# Nanobody replacements at the surface of a Clostridium DUF3006 protein

The nanobody covered a surface of the Clostridium DUF3006 domain-containing protein where a helical stretch, bearing arginines and hydrophobic side chains, lay beside strands and loops rich in acidic residues.

Target sequence: MEKREYIVDRFERDYAILEIESNELISVKRSDIIGNAKEGDILFKKDDFYFIDEEATKLRRENINTIMKGLWEE

Starting nanobody: EVQLVESGGGLVQPGGSLTLSCAASGSIGIDHVLAWYRQAPGKKRELVAGIIIPDVAVYADSVKGRFTISRDNAKNSVYLQMNSLRAEDTAVYYCAVVSGSNPSNRHWGQGTLVTVSS

Predicted starting complex, target first:
């Protein structure tokens, strides 16, 4: 069973907008997110709550740094 | 498929300000990088600024402290606030989208001309 990744797109008042596969966006209450999530964090869902996947988040941010360095190499 | 439309270019005096805007058509995900490049006559196209999430942005040294890139995911838009403009900022400015899953596949806008002249 594959763990579904939820990526924090942005916050709107009491809600977080999360991106799931295929650029689909969903809205979840900030109170249902455990921890101090920020834009770009990867979350996983367990029962009714969302948790920060620290290892996946770290890996994504490393990949982001590589992509951003590539901008200079047009 | 993504298409980009730039606006906001024009003629401005040294020391002036302009805001460039770029609206993207289609769905842009969190893994897409939005960037501004510029090309002055006789020079190669160069990166000005890029952004993926609010706290991850890069700037060319020549524009740090003067230009600010920002992104509004709800509007599928990227902005470049240009302050303290100088003659060497004169160029055609291009908006670009770079996919994290396929970084070699870049989409470019048509460009908007910025002329800084007294």
């Amino acid at each position: 069973m594959e763990k579904r990744e939820y990526i924090v797109d942005r916050f709107e008042r009491d809600y977080a907008i999360l991106e799931i596969e295929s650029n689909e966006l969903i809205s979840v209450k900030r109170s249902d997110i455990i921890g101090n999530a920020k834009e770009g964090d990867i979350l996983f869902k367990k029962d009714d709550f969302y948790f920060i996947d620290e290892e996946a988040t770290k890996l994504r941010r490393e990949n982001i740094n590589t992509i951003m360095k590539g901008l200079w190499e047009e | 498929e993504v298409q980009l439309v730039e606006s906001g270019g024009g003629l401005v005096q040294p020391g002036g300000s302009l805001t460039l805007s770029c609206a993207a058509s289609g769905s842009i995900g969190i893994d897409h990088v939005l960037a501004w490049y510029r090309q002055a006559p006789g020079k190669k196209r160069e990166l000005v600024a890029g952004i993926i999430i609010p706290d991850v942005a890069v700037y060319a040294d020549s524009v740090k402290g003067r230009f600010t890139i920002s992104r509004d995911n709800a509007k599928n838009s990227v902005y470049l606030q240009m302050n303290s403009l100088r003659a060497e900022d004169t160029a055609v400015y291009y908006c670009a989208v770079v996919s994290g899953s396929n970084p070699s596949n870049r989409h470019w806008g048509q460009g908007t001309l910025v002329t800084v002249s007294s």

None of these binders was made or assayed, and all structures and binding effects were computed. Numbering is sequential along each chain and follows no antibody scheme.

At the start, the binder's CDR1 reached target I7, E19 and R60, CDR2 spanned the K38–G40 segment and the helical face, and framework residues met target L71 and W72. Each variant was built from the best design so far and compared with it.

## CDR1 and CDR2 across the strands and helical face

V56M replaced a CDR2 valine that grazed target R61, I64 and M68. Predicted affinity was essentially unchanged, and the replacement was not kept. Methionine settled against I64, but binder I52 lost target M68, so gain and loss may have cancelled.

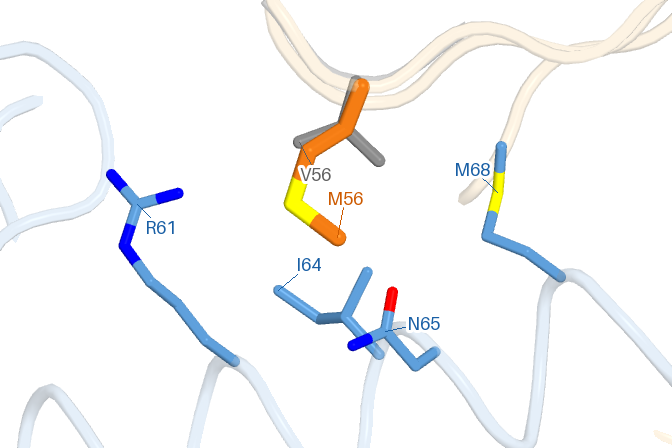
V56M beside target R61, I64, N65 and M68, with the old side chain gray, the new one orange and target residues blue. Only one of the repeated predictions is pictured each time, with dashes for its possible hydrogen bonds; only those that persist from model to model count as bonds in the text.

I30V shortened a CDR1 residue that lay against target I7, E19 and R60, with backbone hydrogen bonds to E19 and R60. It was predicted to improve binding and was carried forward. Valine kept those bonds and the packing with I7 and E19. Neighboring binder D31 exchanged a repulsive approach to E19 for a salt bridge with R60, suggesting that the smaller side chain let the loop sit more favorably.

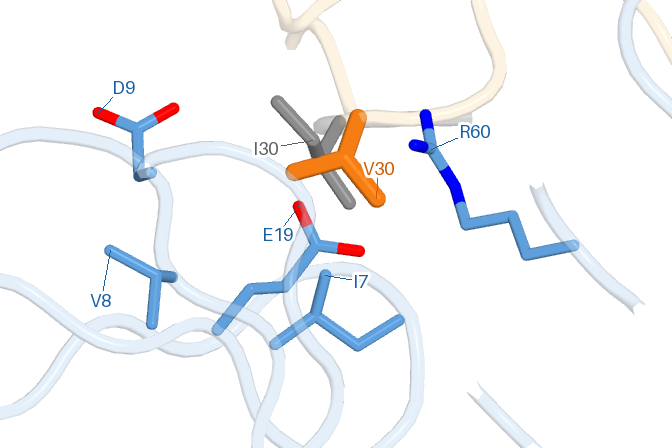
I30V among target I7, D9, E19 and R60.

V30I, G100L and R106E were combined. Binder V30 had contacted target I7 and E19, while in CDR3, G100 had skimmed target I67 and R106 had hydrogen-bonded to the target G70 backbone. Predicted affinity fell sharply, and the variant was dropped. L100 reached I67, but E106 found no stable partner, and binder D31 left R60 for the like-charged E19. Undoing I30V probably contributed, although the effects were not separated.

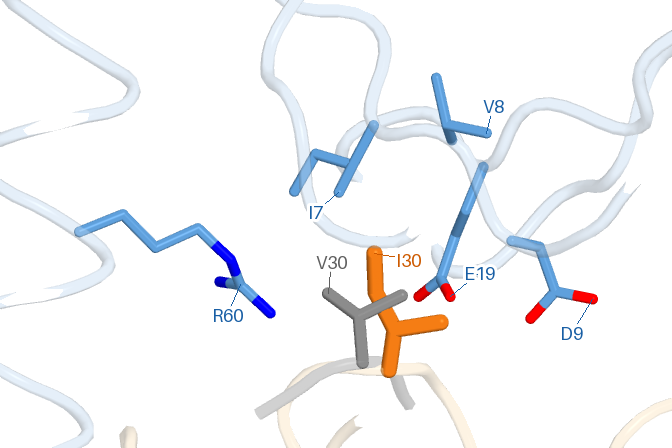
V30I among target I7, D9, E19 and R60.

G29T added a side chain to a CDR1 glycine in marginal contact with target E19. The calculation disfavored it, and glycine stayed. Threonine hydrogen-bonded to E19 and touched target L25, but binder I52 lost I67, and binder I53 lost E39 and its backbone bond to R60. Glycine may have allowed a loop shape that suited the adjoining CDR2.

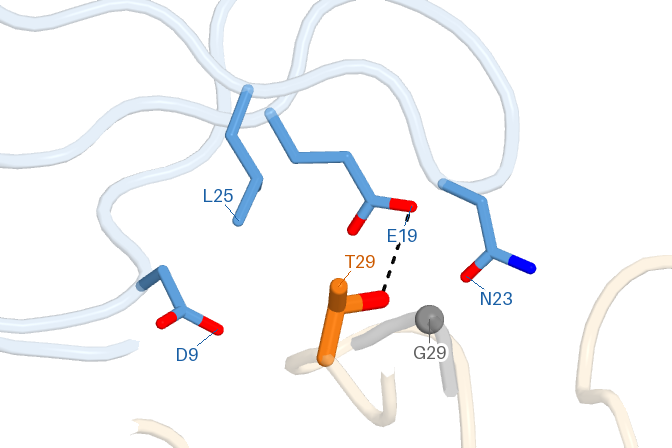
G29T near target D9, E19, N23 and L25.

D31E, G50L and I52E altered the aspartate paired with target R60, a CDR2 glycine at the fringe of M68 and L71, and an isoleucine against I64, I67 and M68. The set was predicted to impair binding and was discarded. L50 contacted target M68, L71 and W72, and E52 formed salt bridges with R60 and R61. However, E31 approached target E19, and that repulsion, along with lost hydrogen bonds elsewhere, may have outweighed the gains.

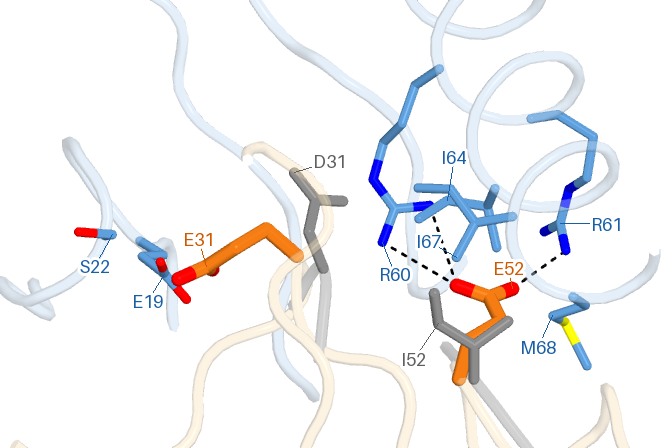
I52E and D31E with target E19, R60, R61, I64 and M68.

D31S removed the binder carboxylate that paired with target R60. Predicted affinity fell, so aspartate was retained. Serine made only glancing contact with target E19, N23 and R60, and packing loosened at binder V30, I52 and I53. The cost may have reflected this wider loosening as well as the missing charge.

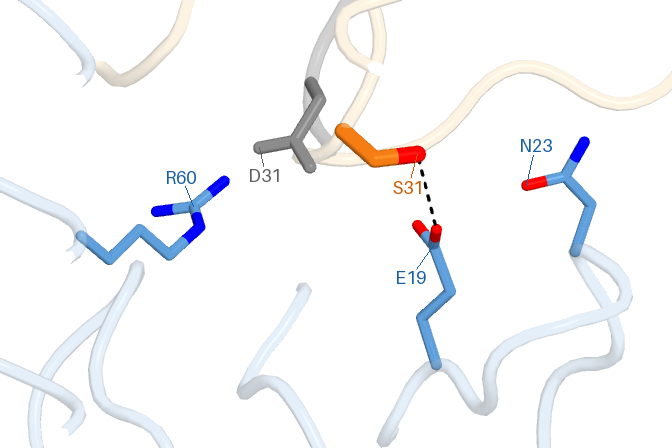
D31S near target E19, N23 and R60.

## The loops around target I64 and I67

I53T, V56M and G100I came together. Binder I53 had touched target E39 and bonded through its backbone to R60, V56 had rested on I64, and G100 had brushed I67. The calculation favored this variant, which became the best design so far. T53 kept E39, M56 covered R61 and I64, and I100 lay across I64 and I67, although the binder's D31 salt bridge was lost. Fuller hydrophobic coverage of the helix was a plausible cause, but no single replacement could be credited.

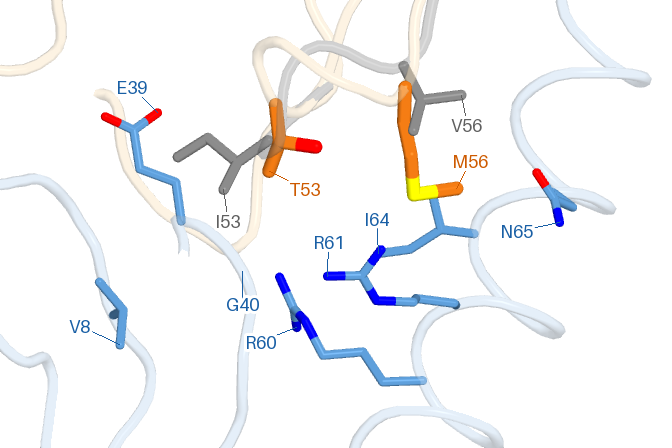
I53T and V56M with target E39, G40, R60, R61 and I64.

G29R, I52L and I100L changed a glycine just within reach of target D9, an isoleucine against I64, and another against I64 and I67. A large fall in predicted affinity ruled the variant out. The leucines preserved those helix contacts, and R29 met target E19 and N23. The contacts did not explain the result, though the loss of glycine 29 echoed G29T.

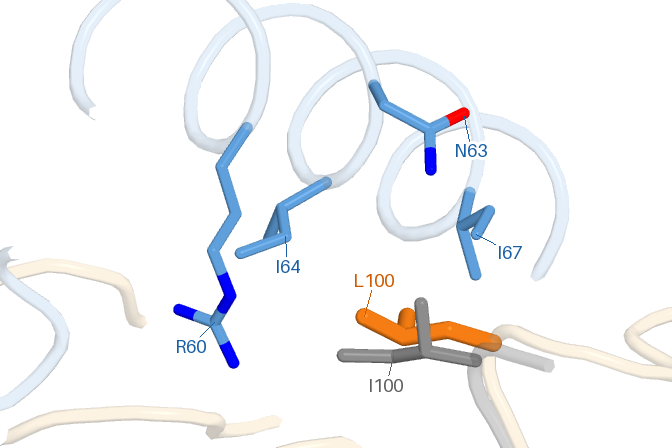
I100L beside target R60, N63, I64 and I67.

V33I enlarged a CDR1 valine resting on target M68 and L71. Predicted affinity rose, and the replacement was adopted. Isoleucine kept those partners and added I67, while the salt bridge from binder D31 to target R60 returned. The extra carbon probably filled space along the hydrophobic face of the helix.

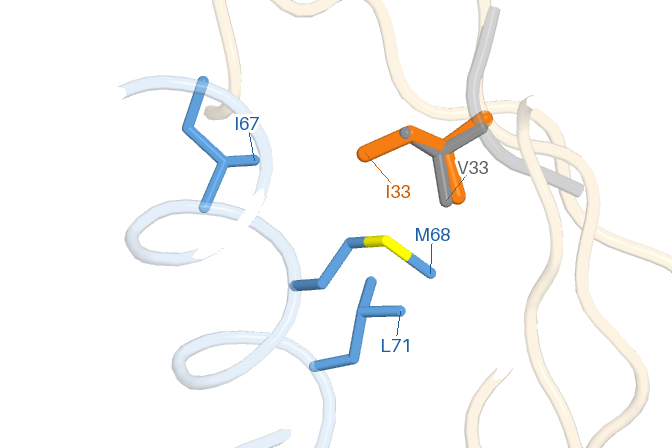
V33I against target I67, M68 and L71.

V58D placed a charge in CDR2 where valine had contacted target M68 and W72. The calculation showed no clear preference, and valine remained. Aspartate kept W72 but lost M68, and binder Y37 and R45 lost their links to target L71 or E74. This position may have been exposed enough to tolerate a charge.

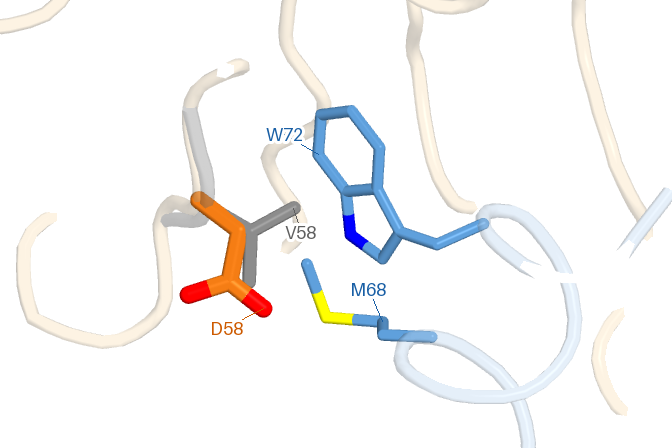
V58D beside target M68 and W72.

## Around target R60 and the adjoining helical face

V30Y, T53P and P103L replaced a valine against target I7, D9 and E19, a threonine against E39, and a CDR3 proline against I67. The combination was strongly disfavored by the calculation and set aside. Y30 extended to target V8, G40 and R60, P53 made a backbone bond to R60, and L103 shifted to G70. Binder D31 lost R60, I33 lost I67, and Y37 lost its bond to L71, suggesting that the new shapes displaced neighboring residues.

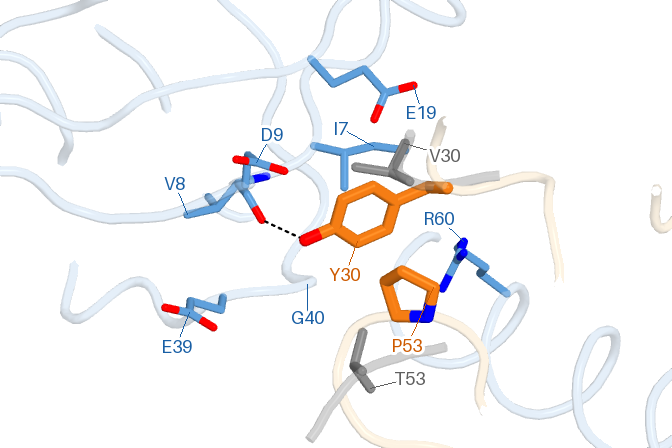
V30Y and T53P with target I7, V8, E39, G40 and R60.

I52A trimmed a CDR2 side chain that leaned on target I64. Predicted affinity stayed about level, and the variant was not adopted. Alanine only grazed I64 and M68, while binder V30 lost its backbone bond to E19 and D31 its salt bridge. Binder M56 and I100 may have covered I64 well enough to make bulk here dispensable.

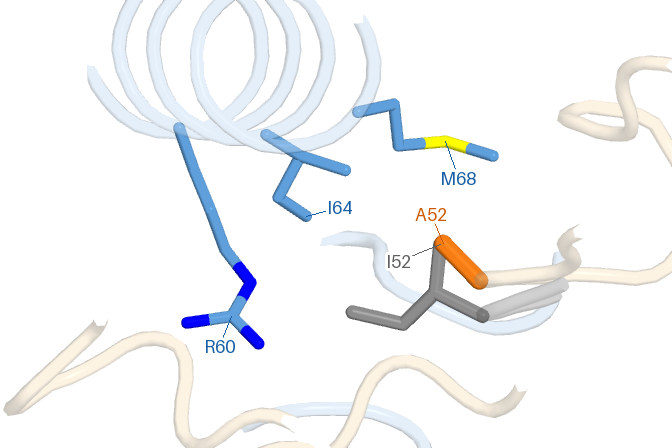
I52A near target R60, I64 and M68.

V30M, G50Y and T53Y enlarged the valine against target I7, D9 and E19, the glycine bordering M68 and L71, and the threonine on E39. They were predicted to impair binding severely and were not kept. M30 preserved the valine's contacts, Y50 met target M68, L71 and W72, and Y53 reached G40 and I64 and hydrogen-bonded to R60. Binder D31, I33 and Y37 again lost contacts, so crowding was a possible cause.

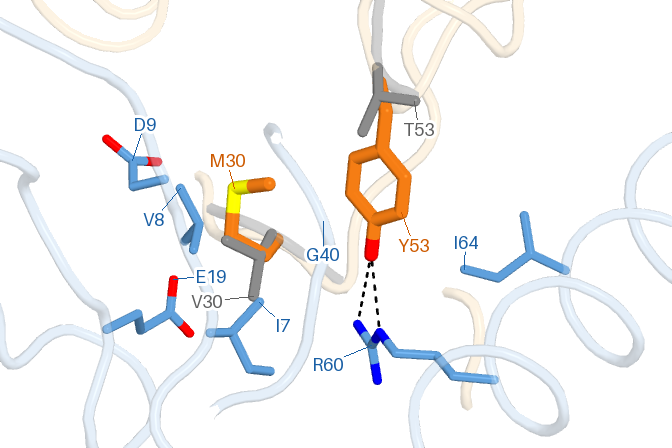
V30M and T53Y with target I7, E19, G40, R60 and I64.

## The interface rim and CDR2

R106K exchanged a CDR3 arginine lying against target L71 and E74. The effect on predicted binding was negligible, and arginine stayed. Lysine formed a salt bridge with E74 as binder R45 lost its own, so one ion pair apparently substituted for another.

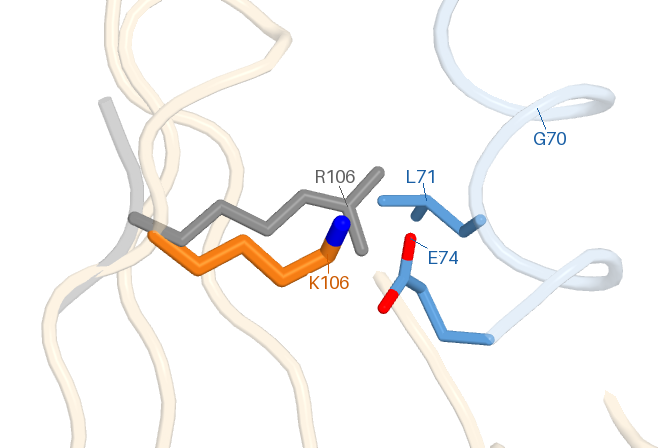
R106K near target G70, L71 and E74.

S27I replaced a CDR1 serine that touched and hydrogen-bonded to target N23. It was neither favored nor disfavored by the calculation and was left out. Isoleucine still touched N23 without the hydrogen bond, which suggested that the bond contributed little.

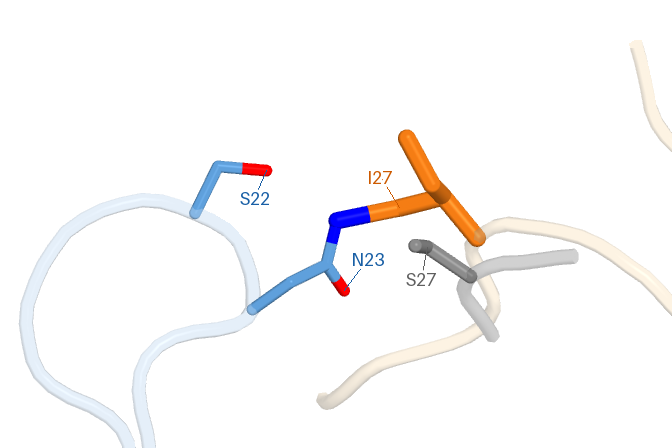
S27I beside target S22 and N23.

P103S removed the CDR3 proline ring that rested on target I67. Predicted affinity held steady, leaving the best design so far unchanged. Serine also contacted I67, so the ring's rigidity seemed unnecessary.

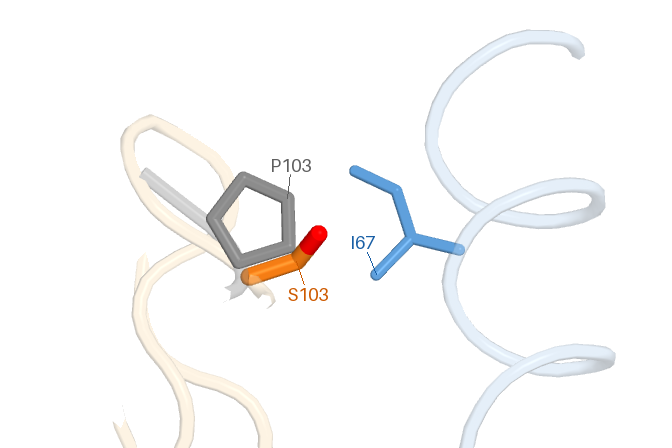
P103S beside target I67.

G29A, I52L and M56F changed the glycine skimming target E19, the isoleucine on I64, and the methionine on R61 and I64. Predicted affinity fell steeply, and the variant was rejected. It could not be placed reliably on the target, so no contacts were available to explain the result. Like the other variants lacking glycine 29, it may have had an altered CDR1 shape, but the CDR2 replacements could also have contributed.

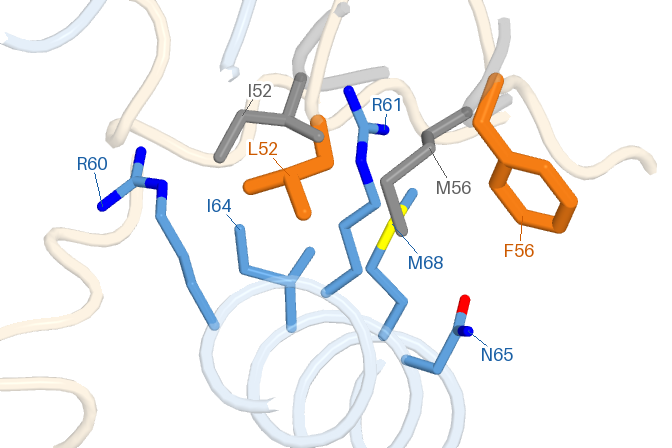
M56F and I52L laid onto the earlier design's pose, near target R60, R61, I64, N65 and M68.

V58L lengthened the CDR2 valine against target M68 and W72. The calculation rated it about the same, and it was not carried forward. Leucine kept those partners, while binder M56 gained target N65 and binder I33 and Y37 lost contacts. Together with V58D, this pointed to a tolerant position.

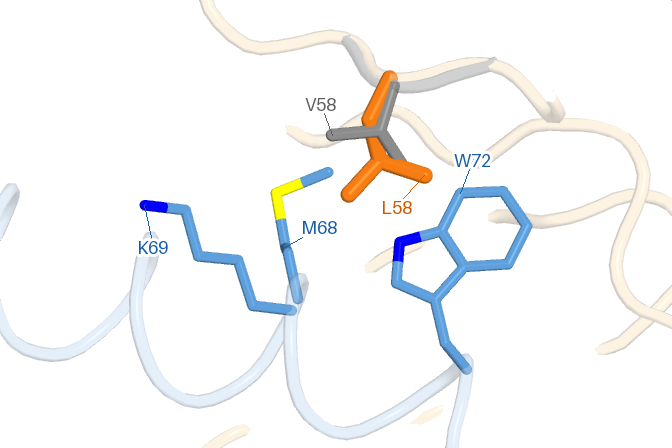
V58L beside target M68, K69 and W72.

## The whole interface

The best design overall carried I30V, V33I, I53T, V56M and G100I. Its predicted binding was far better than that of the starting nanobody, and its interface was modelled with confidence.

Final nanobody: EVQLVESGGGLVQPGGSLTLSCAASGSIGVDHILAWYRQAPGKKRELVAGIITPDMAVYADSVKGRFTISRDNAKNSVYLQMNSLRAEDTAVYYCAVVSISNPSNRHWGQGTLVTVSS

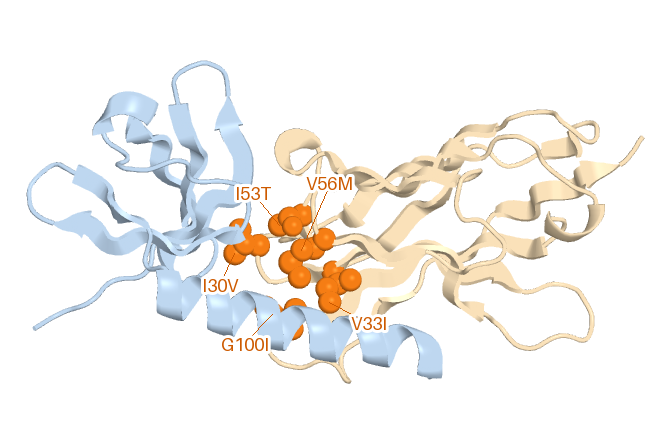
The final complex, with the target pale blue, the binder pale orange and side chains that differ from the start as orange spheres.

The predictions favored a compact CDR1 against target I7, D9, E19 and R60, with glycine at binder position 29, valine at 30 and aspartate at 31. On the helical face formed by target I64, I67, M68 and L71, they favored moderately sized hydrophobic side chains. Isoleucine at binder position 33 was supported by a single replacement, whereas M56 and I100 were favored only as a group with T53. Binder D55 paired with target K38 and R61, and framework Y37, L47 and A60 met target L71 or W72, but these positions were never varied.

Binder positions 27, 52, 58, 103 and 106 tolerated the single replacements tried, without gain. The calculations argued against replacing G29 or D31, enlarging V30, and using combinations that put bulky residues at position 50. Added contacts alone did not ensure higher predicted affinity, and the single replacements that were favored each adjusted the fit by just one carbon.